Substitutions in a nanobody against an HPt domain-containing protein

The target is an HPt domain-containing protein from Thioclava sp. SK-1: MRCEETVRIDSDRIVALYSQMGQHAAERLMSKAIEDLAVQMVAVDVAIREGRQEAFGRAIDTLIPLATQVGMSKLVRIAQDLRAAVAAQDAVARDALLARLVRIGDRSLSEVWGIQDMSL

The starting nanobody, numbered sequentially along its chain, is: EVQLVESGGGLVQAGGSLRLSCAASGSIANSALVGWYRQAPGKQRVVVASITYFGITFYSNSVKGRFTISRDNAKNTVYLQMNSLKPEDTAVYYCWLLDVSGQRYWGQGTQVTVSS

The two are predicted to dock like this:
Amino acid sequence: MRCEETVRIDSDRIVALYSQMGQHAAERLMSKAIEDLAVQMVAVDVAIREGRQEAFGRAIDTLIPLATQVGMSKLVRIAQDLRAAVAAQDAVARDALLARLVRIGDRSLSEVWGIQDMSL
Amino acid sequence: EVQLVESGGGLVQAGGSLRLSCAASGSIANSALVGWYRQAPGKQRVVVASITYFGITFYSNSVKGRFTISRDNAKNTVYLQMNSLKPEDTAVYYCWLLDVSGQRYWGQGTQVTVSS
């Protein structure tokens, strides 16, 4: 059975970025975005594991715009749900949504990397 | 602050293999990215491969299918297995780490020379 949670990347947004900036500048911007996403994914995980609510808030509120910029719409929705679960102090939902965030984040980063390699 | 030391470089004939190691002075378990860049003479330093905290790997198109990045968090070491080496792979290879605060660290580099 294929992965039941499909990941959709807004490739039109990414293609438009490459068209507007040129290949080299777009590649640098996308590499920076991937790095920034990787940092925020770790920051979210660590903040939850260490119970640091202000650090979680900063990390999740940074992650959402980054994921939006690169067209990771499912990751955005999961991150918003996780933020709500943390605000509601719903530890069961929080832990389930964190696990889902990591799985979808991994797949989303792989999909963005694949789009970058498709050369404009 | 993290210090990175590369090893495993050397001279190898085309088609051969090398394995680079990068030893970190501190824990790499919580790093956001670790990876390898290379710099050929007269050229800019470019990414070769990266691996994220969660285990996602990235490879440049020029090495995809030939190189494999891995890490051993218990040993605080990152590896680059380089197979089917080509003269175009000749470069100084730098280990690189991005920590969770966004701070970058670089190793001193190790020379890889691939003769035809």

All structures and effects described here are computed predictions for the binding interface, not measurements.

1. What does F54P+F58K, in the binder's CDR2 loop, do to the starting design, our first baseline? Result: The mutant is predicted to bind far worse. F54 originally lies against target M41, D45, V102 and D106, and F58 against target W113. The mutant cannot be placed reliably, so its contacts are unknown. Losing the aromatic surfaces or constraining the loop with proline could each contribute.

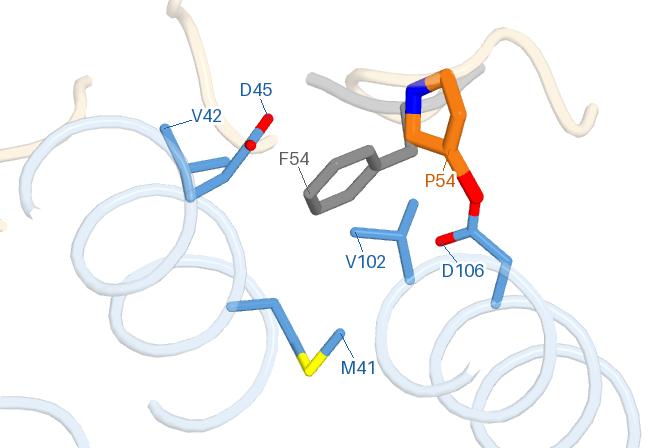
F54P near target M41, V42, D45, V102 and D106, with the old side chain gray, the new one orange and target residues blue. Dashes in these pictures mark polar contacts in a single prediction; some don't hold up in repeat predictions, and the text doesn't count them.

2. How does Y53R, in the same loop, compare? Result: It is predicted to be harmful. The tyrosine rests on target V42 and hydrogen-bonds to target D45. Arginine keeps the V42 contact but loses that bond and brings its positive charge close to target R49. Repulsion is a likely cause.

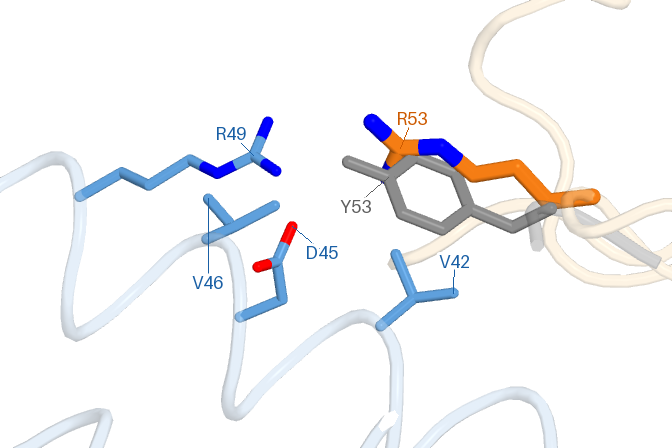
Y53R with target V42, D45, V46 and R49.

3. What follows from I56T, also in CDR2? Result: This mutant is predicted to bind far better and becomes the baseline. Isoleucine offers only a hydrocarbon surface to target D106. Threonine keeps the contact and adds a hydrogen bond, so the gain probably comes from giving the carboxylate a polar partner on a similarly branched side chain.

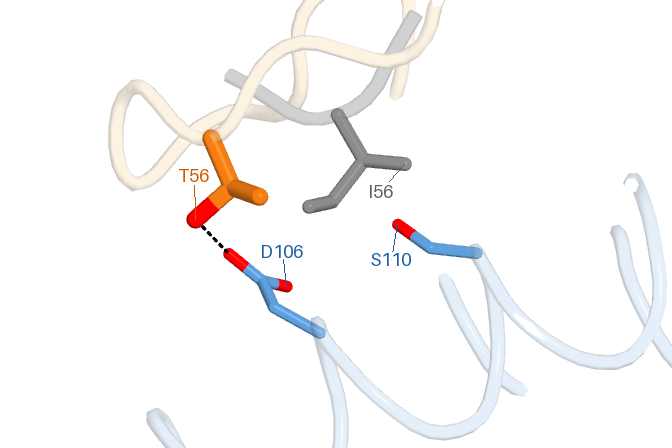
I56T with target D106 and S110.

4. What happens with A32L in CDR1 and S50K in CDR2 together? Result: The pair is predicted to be very harmful. In the baseline, A32 nestles against target A38 and V39, while S50 just grazes target W113. No dependable binding arrangement emerges for the mutant. Both new side chains are larger, so crowding is plausible, though neither can be singled out.

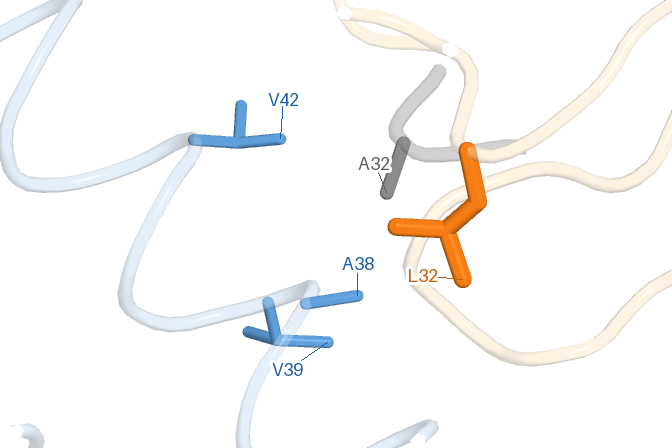
A32L with target A38, V39 and V42.

5. What about S50G+Y53L, which makes both CDR2 side chains smaller? Result: Predicted binding is much worse. Glycine gives up the serine's light touch on target W113. Leucine still meets target V42, as binder F54 now does, but cannot make the hydrogen bond that Y53 forms with target R49 in this baseline. The lost bond may matter, as may the extra flexibility of glycine.

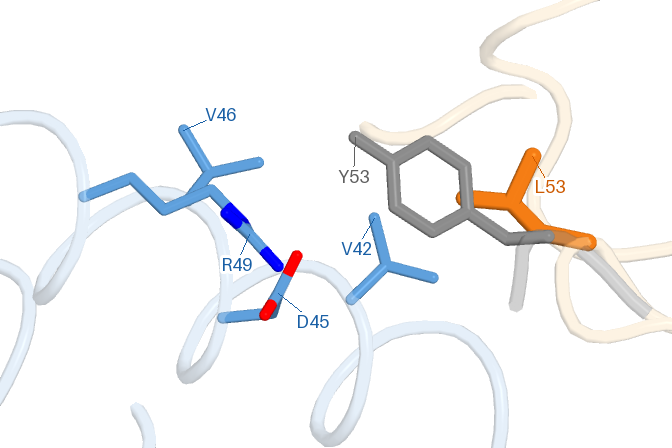
Y53L with target V42, D45, V46 and R49.

6. How do the neighboring substitutions Y53M+F54T fare? Result: They are predicted to bind far worse. Methionine keeps target V42 but drops the bond to R49. Threonine trades the phenylalanine's broad contact with target M41, D45, V102 and D106 for a hydrogen bond to D106. The binder shifts, and its T52 loses both contact and hydrogen bonding with D106. The new bond apparently cannot offset these losses.

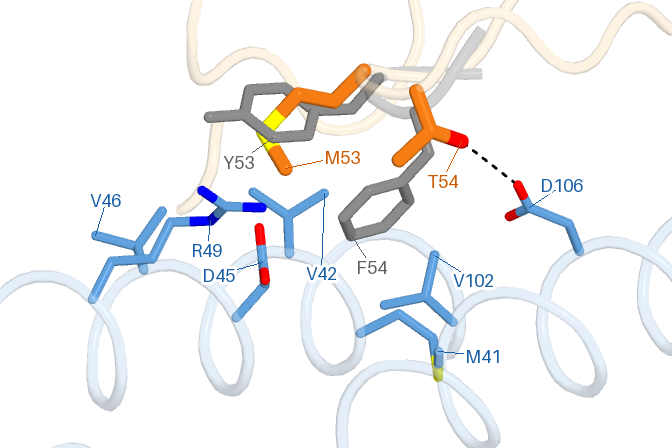
Y53M+F54T with target M41, V42, D45, V46, R49, V102 and D106.

7. What is the effect of F58M in CDR2 with Q103N in CDR3? Result: The pair is predicted to be helpful and joins the baseline. F58 lies against target S110, W113 and G114, whereas methionine reaches L109, S110 and W113. Its flexible, nonpolar chain may fit this patch better. Binder position 103 has no consistent target contact before or after, which points toward F58M without isolating it.

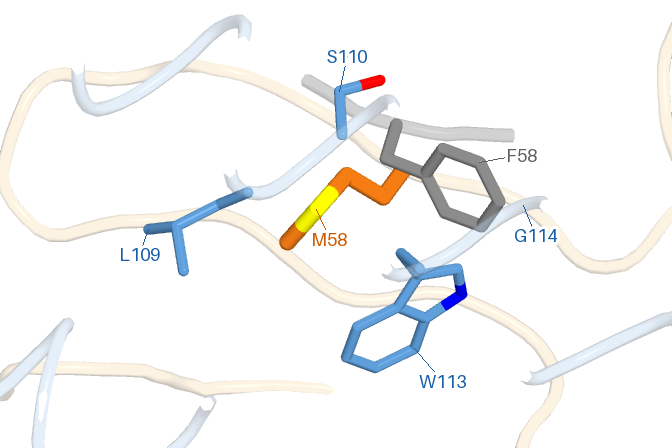
F58M with target L109, S110, W113 and G114.

8. How does the interface respond to L33Y in CDR1 and L98R in CDR3? Result: The mutant is predicted to bind much worse. Position 33 swaps its contact with target A38 for E35, and binder A32 also loses A38. Arginine keeps the leucine's contacts with target E35 and V39 and adds salt bridges to E35 and D36, but approaches the positive target K32. Repulsion and lost packing may outweigh those bridges.

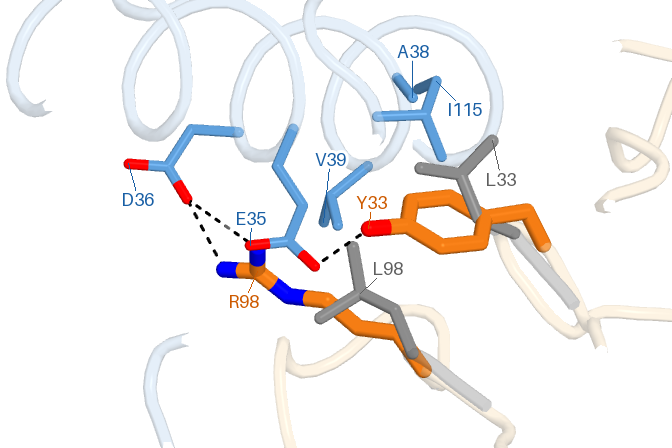
L33Y+L98R with target E35, D36, A38, V39 and I115.

9. What does A32P do by itself in CDR1? Result: It is predicted to be harmless, with no clear gain, so the baseline stands. Proline retains target A38 and V39 and also reaches V42. Meanwhile, binder L33 loses target A38, binder M58 loses L109 and binder V100 loses V42. The gains and losses seem to cancel.

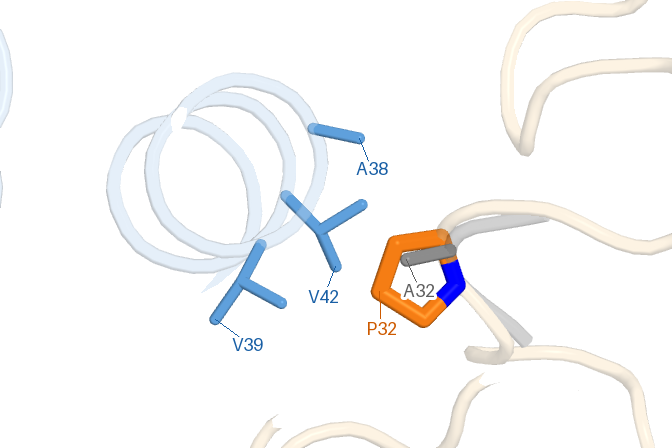
A32P with target A38, V39 and V42.

10. And if A32P comes with R104S in CDR3? Result: The combination is predicted to bind better, and both substitutions enter the baseline. Proline again covers target A38, V39 and V42. R104 forms a salt bridge with target E35 but sits near the like-charged target K32; serine makes no lasting contact. Binder S50 gains a hydrogen bond to target W113, while binder L33 and V100 again lose their packing. Since A32P alone is neutral, R104S appears to make the difference, at least alongside proline, perhaps by relieving repulsion.

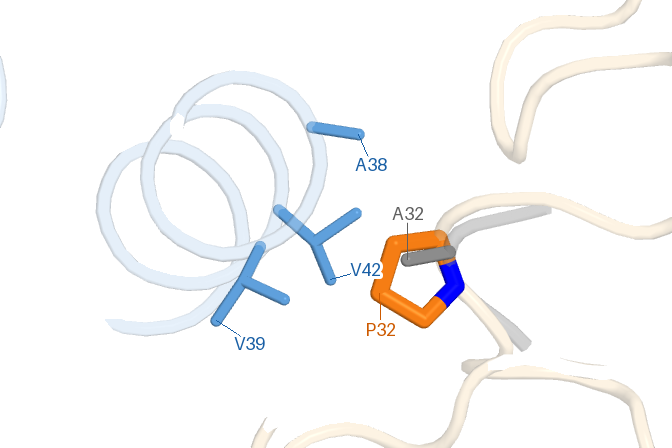
A32P with target A38, V39 and V42.

11. What comes of F54G, which removes that CDR2 side chain? Result: Predicted binding is worse. The ring's contacts with target M41, D45, V102 and D106 shrink to a faint brush with D106, and binder S50 loses its bond to target W113. This lone substitution suggests that filling the space between these target residues matters.

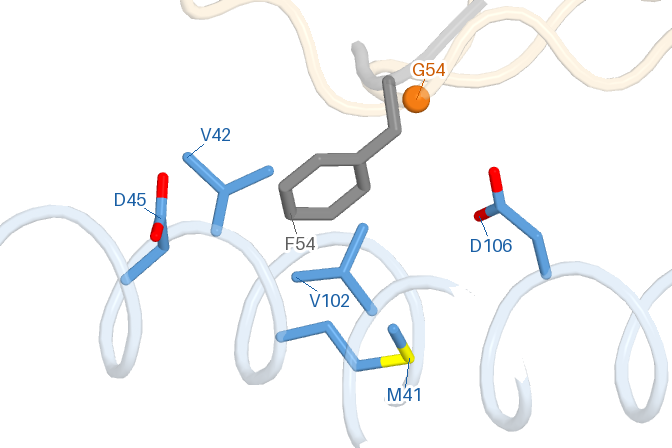
F54G with target M41, V42, D45, V102 and D106.

12. What about the reverse exchange in CDR3, G102F? Result: The mutant is predicted to bind about as well as the baseline and is not kept. Glycine hardly reaches target V39, whereas phenylalanine lies against both D36 and V39. Binder Y53 also settles against target D45. The contacts do not explain why this added packing brings no benefit.

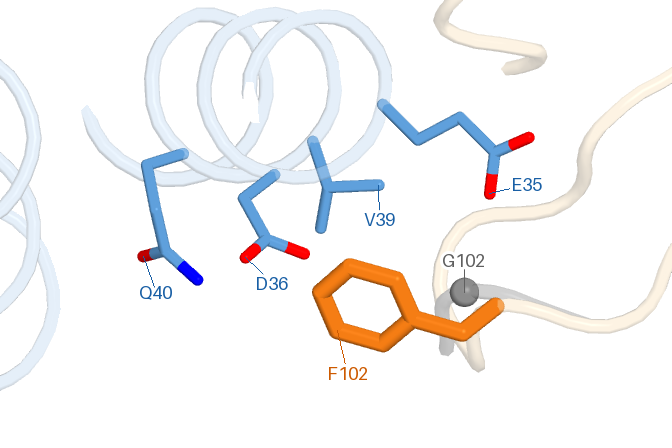
G102F with target E35, D36, V39 and Q40.

13. How does T52M+T56N, replacing a pair of CDR2 threonines, turn out? Result: It is predicted to be very harmful. Each threonine touches target D106 and hydrogen-bonds to it. Methionine touches D106 and L109 without that bond, while asparagine stays against D106 but bonds to its backbone and to target S110. Binder F54 loses D106, and binder S50 its bond to W113. Leaving the carboxylate without its hydroxyl partners is a plausible explanation.

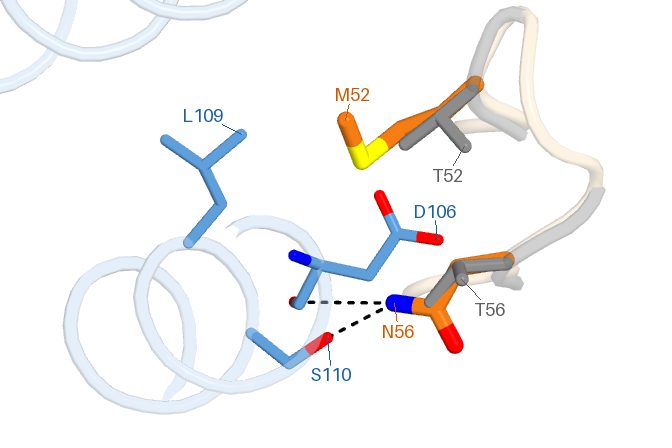
T52M+T56N with target D106, L109 and S110.

14. Where does Y59S, at the end of CDR2, leave the design? Result: It is predicted to be harmless but no improvement, and the baseline keeps its tyrosine. Either residue only skims target W113, so the ring probably contributes little to the interface.

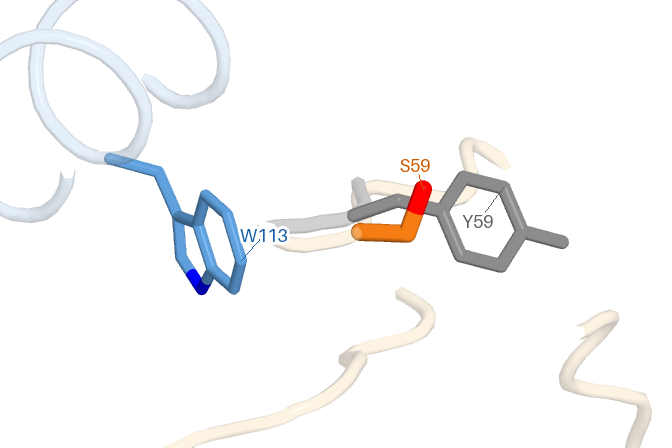
Y59S with target W113.

15. What happens when Y53A in CDR2 accompanies V100I in CDR3? Result: Predicted binding is essentially unchanged, and the baseline stays. Alanine gives up the tyrosine's hydrogen bonds to target D45 and R49 and most of its contact with V42. Isoleucine reaches V42, whereas the valine only brushes target V39. Binder F54 also gains V42 and binder L33 gains E35 and A38, though S50 loses its bond to W113. New packing may compensate, so Y53 is not indispensable.

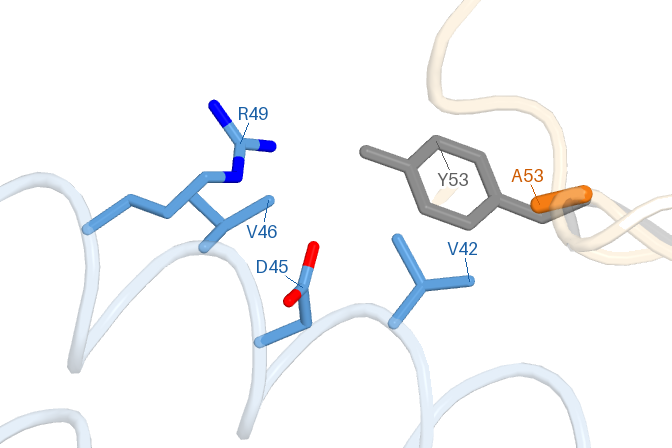
Y53A with target V42, D45, V46 and R49.

16. What does F54I, an aliphatic replacement for the CDR2 ring, do? Result: It is predicted to bind worse. Isoleucine keeps target V102 and D106 but not M41 or D45. Binder S50 and Y53 also lose their hydrogen bonds to target W113 and R49, respectively. Being hydrophobic seems insufficient here without the ring's reach and flat shape.

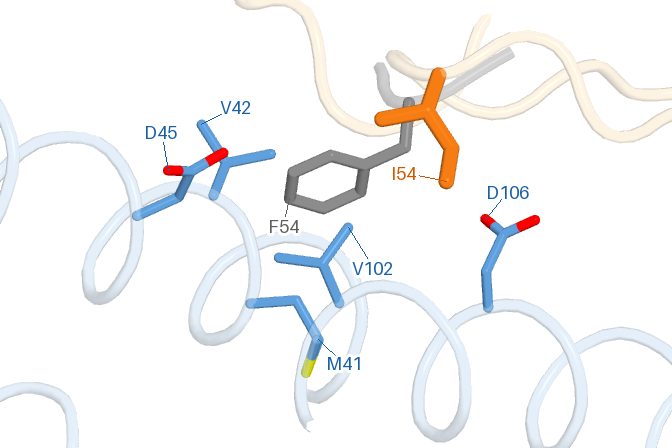
F54I with target M41, V42, D45, V102 and D106.

17. How about F54L in CDR2 with L98K in CDR3? Result: This pair is predicted to be harmful. Like isoleucine, L54 holds only target V102 and D106. Lysine keeps target E35 and V39 and adds a salt bridge to E35. Binder N30 gains a bond to target R49 and binder L33 meets E35 and A38, but binder S50 loses W113 and T52 loses packing against D106. The missing ring could account for the decline, though the lysine's share is unknown.

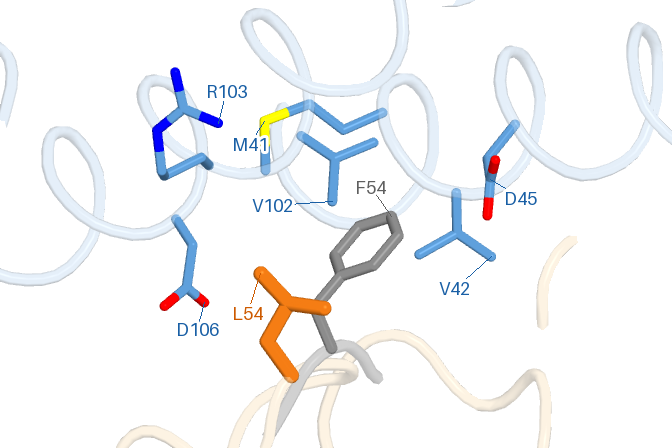
F54L with target M41, V42, D45, V102, R103 and D106.

18. And when L98K is paired with M58V in CDR2? Result: The mutant is predicted to bind far worse. Valine retains target S110 and W113 but falls short of L109, and binder S50 loses its hold on W113. Lysine again bridges to target E35, and binder L33 again gains E35 and A38. The shorter side chain at 58, the charge at 98 or both may be responsible.

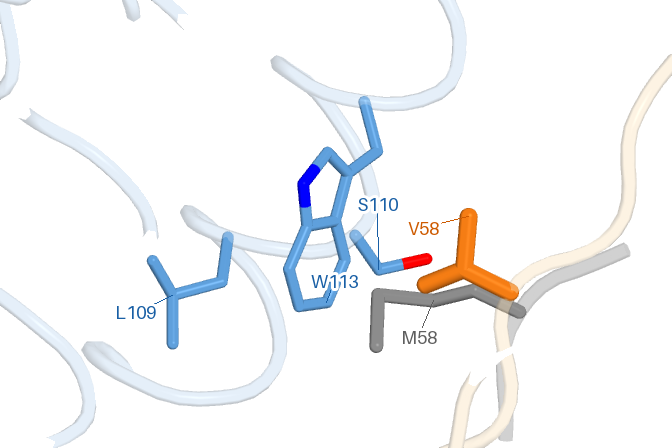
M58V with target L109, S110 and W113.

19. What is the effect of F54Y in CDR2 with L98H in CDR3? Result: Together they are predicted to be very harmful. Tyrosine keeps target V102 and D106, gains V42 and hydrogen-bonds to D45, but leaves M41. Histidine keeps target E35 and V39 and bonds to E35, as does binder Y37. Binder L33 gains E35 and A38, while P32 loses A38 and S50 loses W113. The added polar groups may disturb the fit more than their bonds repay.

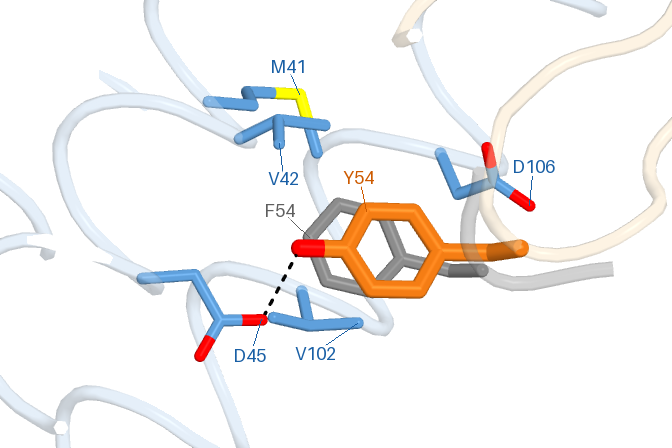
F54Y with target M41, V42, D45, V102 and D106.

The best design is mutant 10, which carries A32P+I56T+F58M+Q103N+R104S and is predicted to bind far better than the start, with a confidently modelled interface: EVQLVESGGGLVQAGGSLRLSCAASGSIANSPLVGWYRQAPGKQRVVVASITYFGTTMYSNSVKGRFTISRDNAKNTVYLQMNSLKPEDTAVYYCWLLDVSGNSYWGQGTQVTVSS

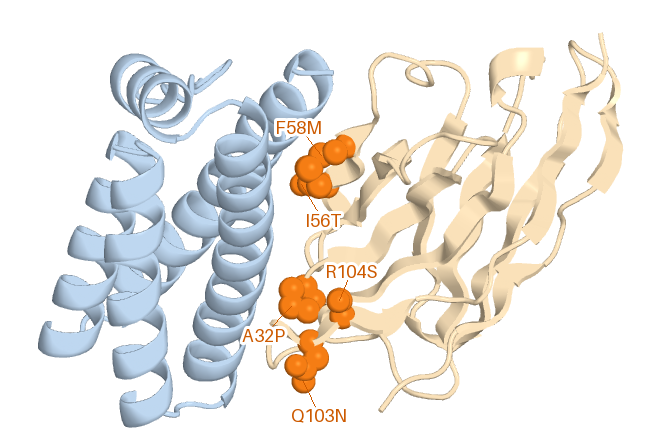
The final complex, with the target pale blue, the binder pale orange and side chains that differ from the start as orange spheres.

What does this target want from a binder? The predictions favor a helical surface gripped largely through CDR2. Phenylalanine at binder position 54 spans target M41, D45, V102 and D106, and every mutant replacing it fares worse. Small hydroxyl side chains at 52 and 56 suit target D106, with I56T giving the clearest gain. Methionine at 58 covers target L109, S110 and W113, supported by S50 and framework V47 at W113, while framework N61 hydrogen-bonds to target D117. Binder Y53 suits target V42, D45 and R49, although other packing may substitute for it.

Around target E35, A38, V39 and V42, the predictions favor nonpolar contact: a compact alanine or proline at binder position 32, tryptophan at 96 and leucine at 98. They disfavor positive charge near target R49 and probably near target K32. Extra salt bridges to target E35 never accompany an improvement, though the substitutions at 98 that make them always come paired with another. Overall, the predictions favor preserving close packing and matching target D106 with hydroxyls over simply adding bulk or charge.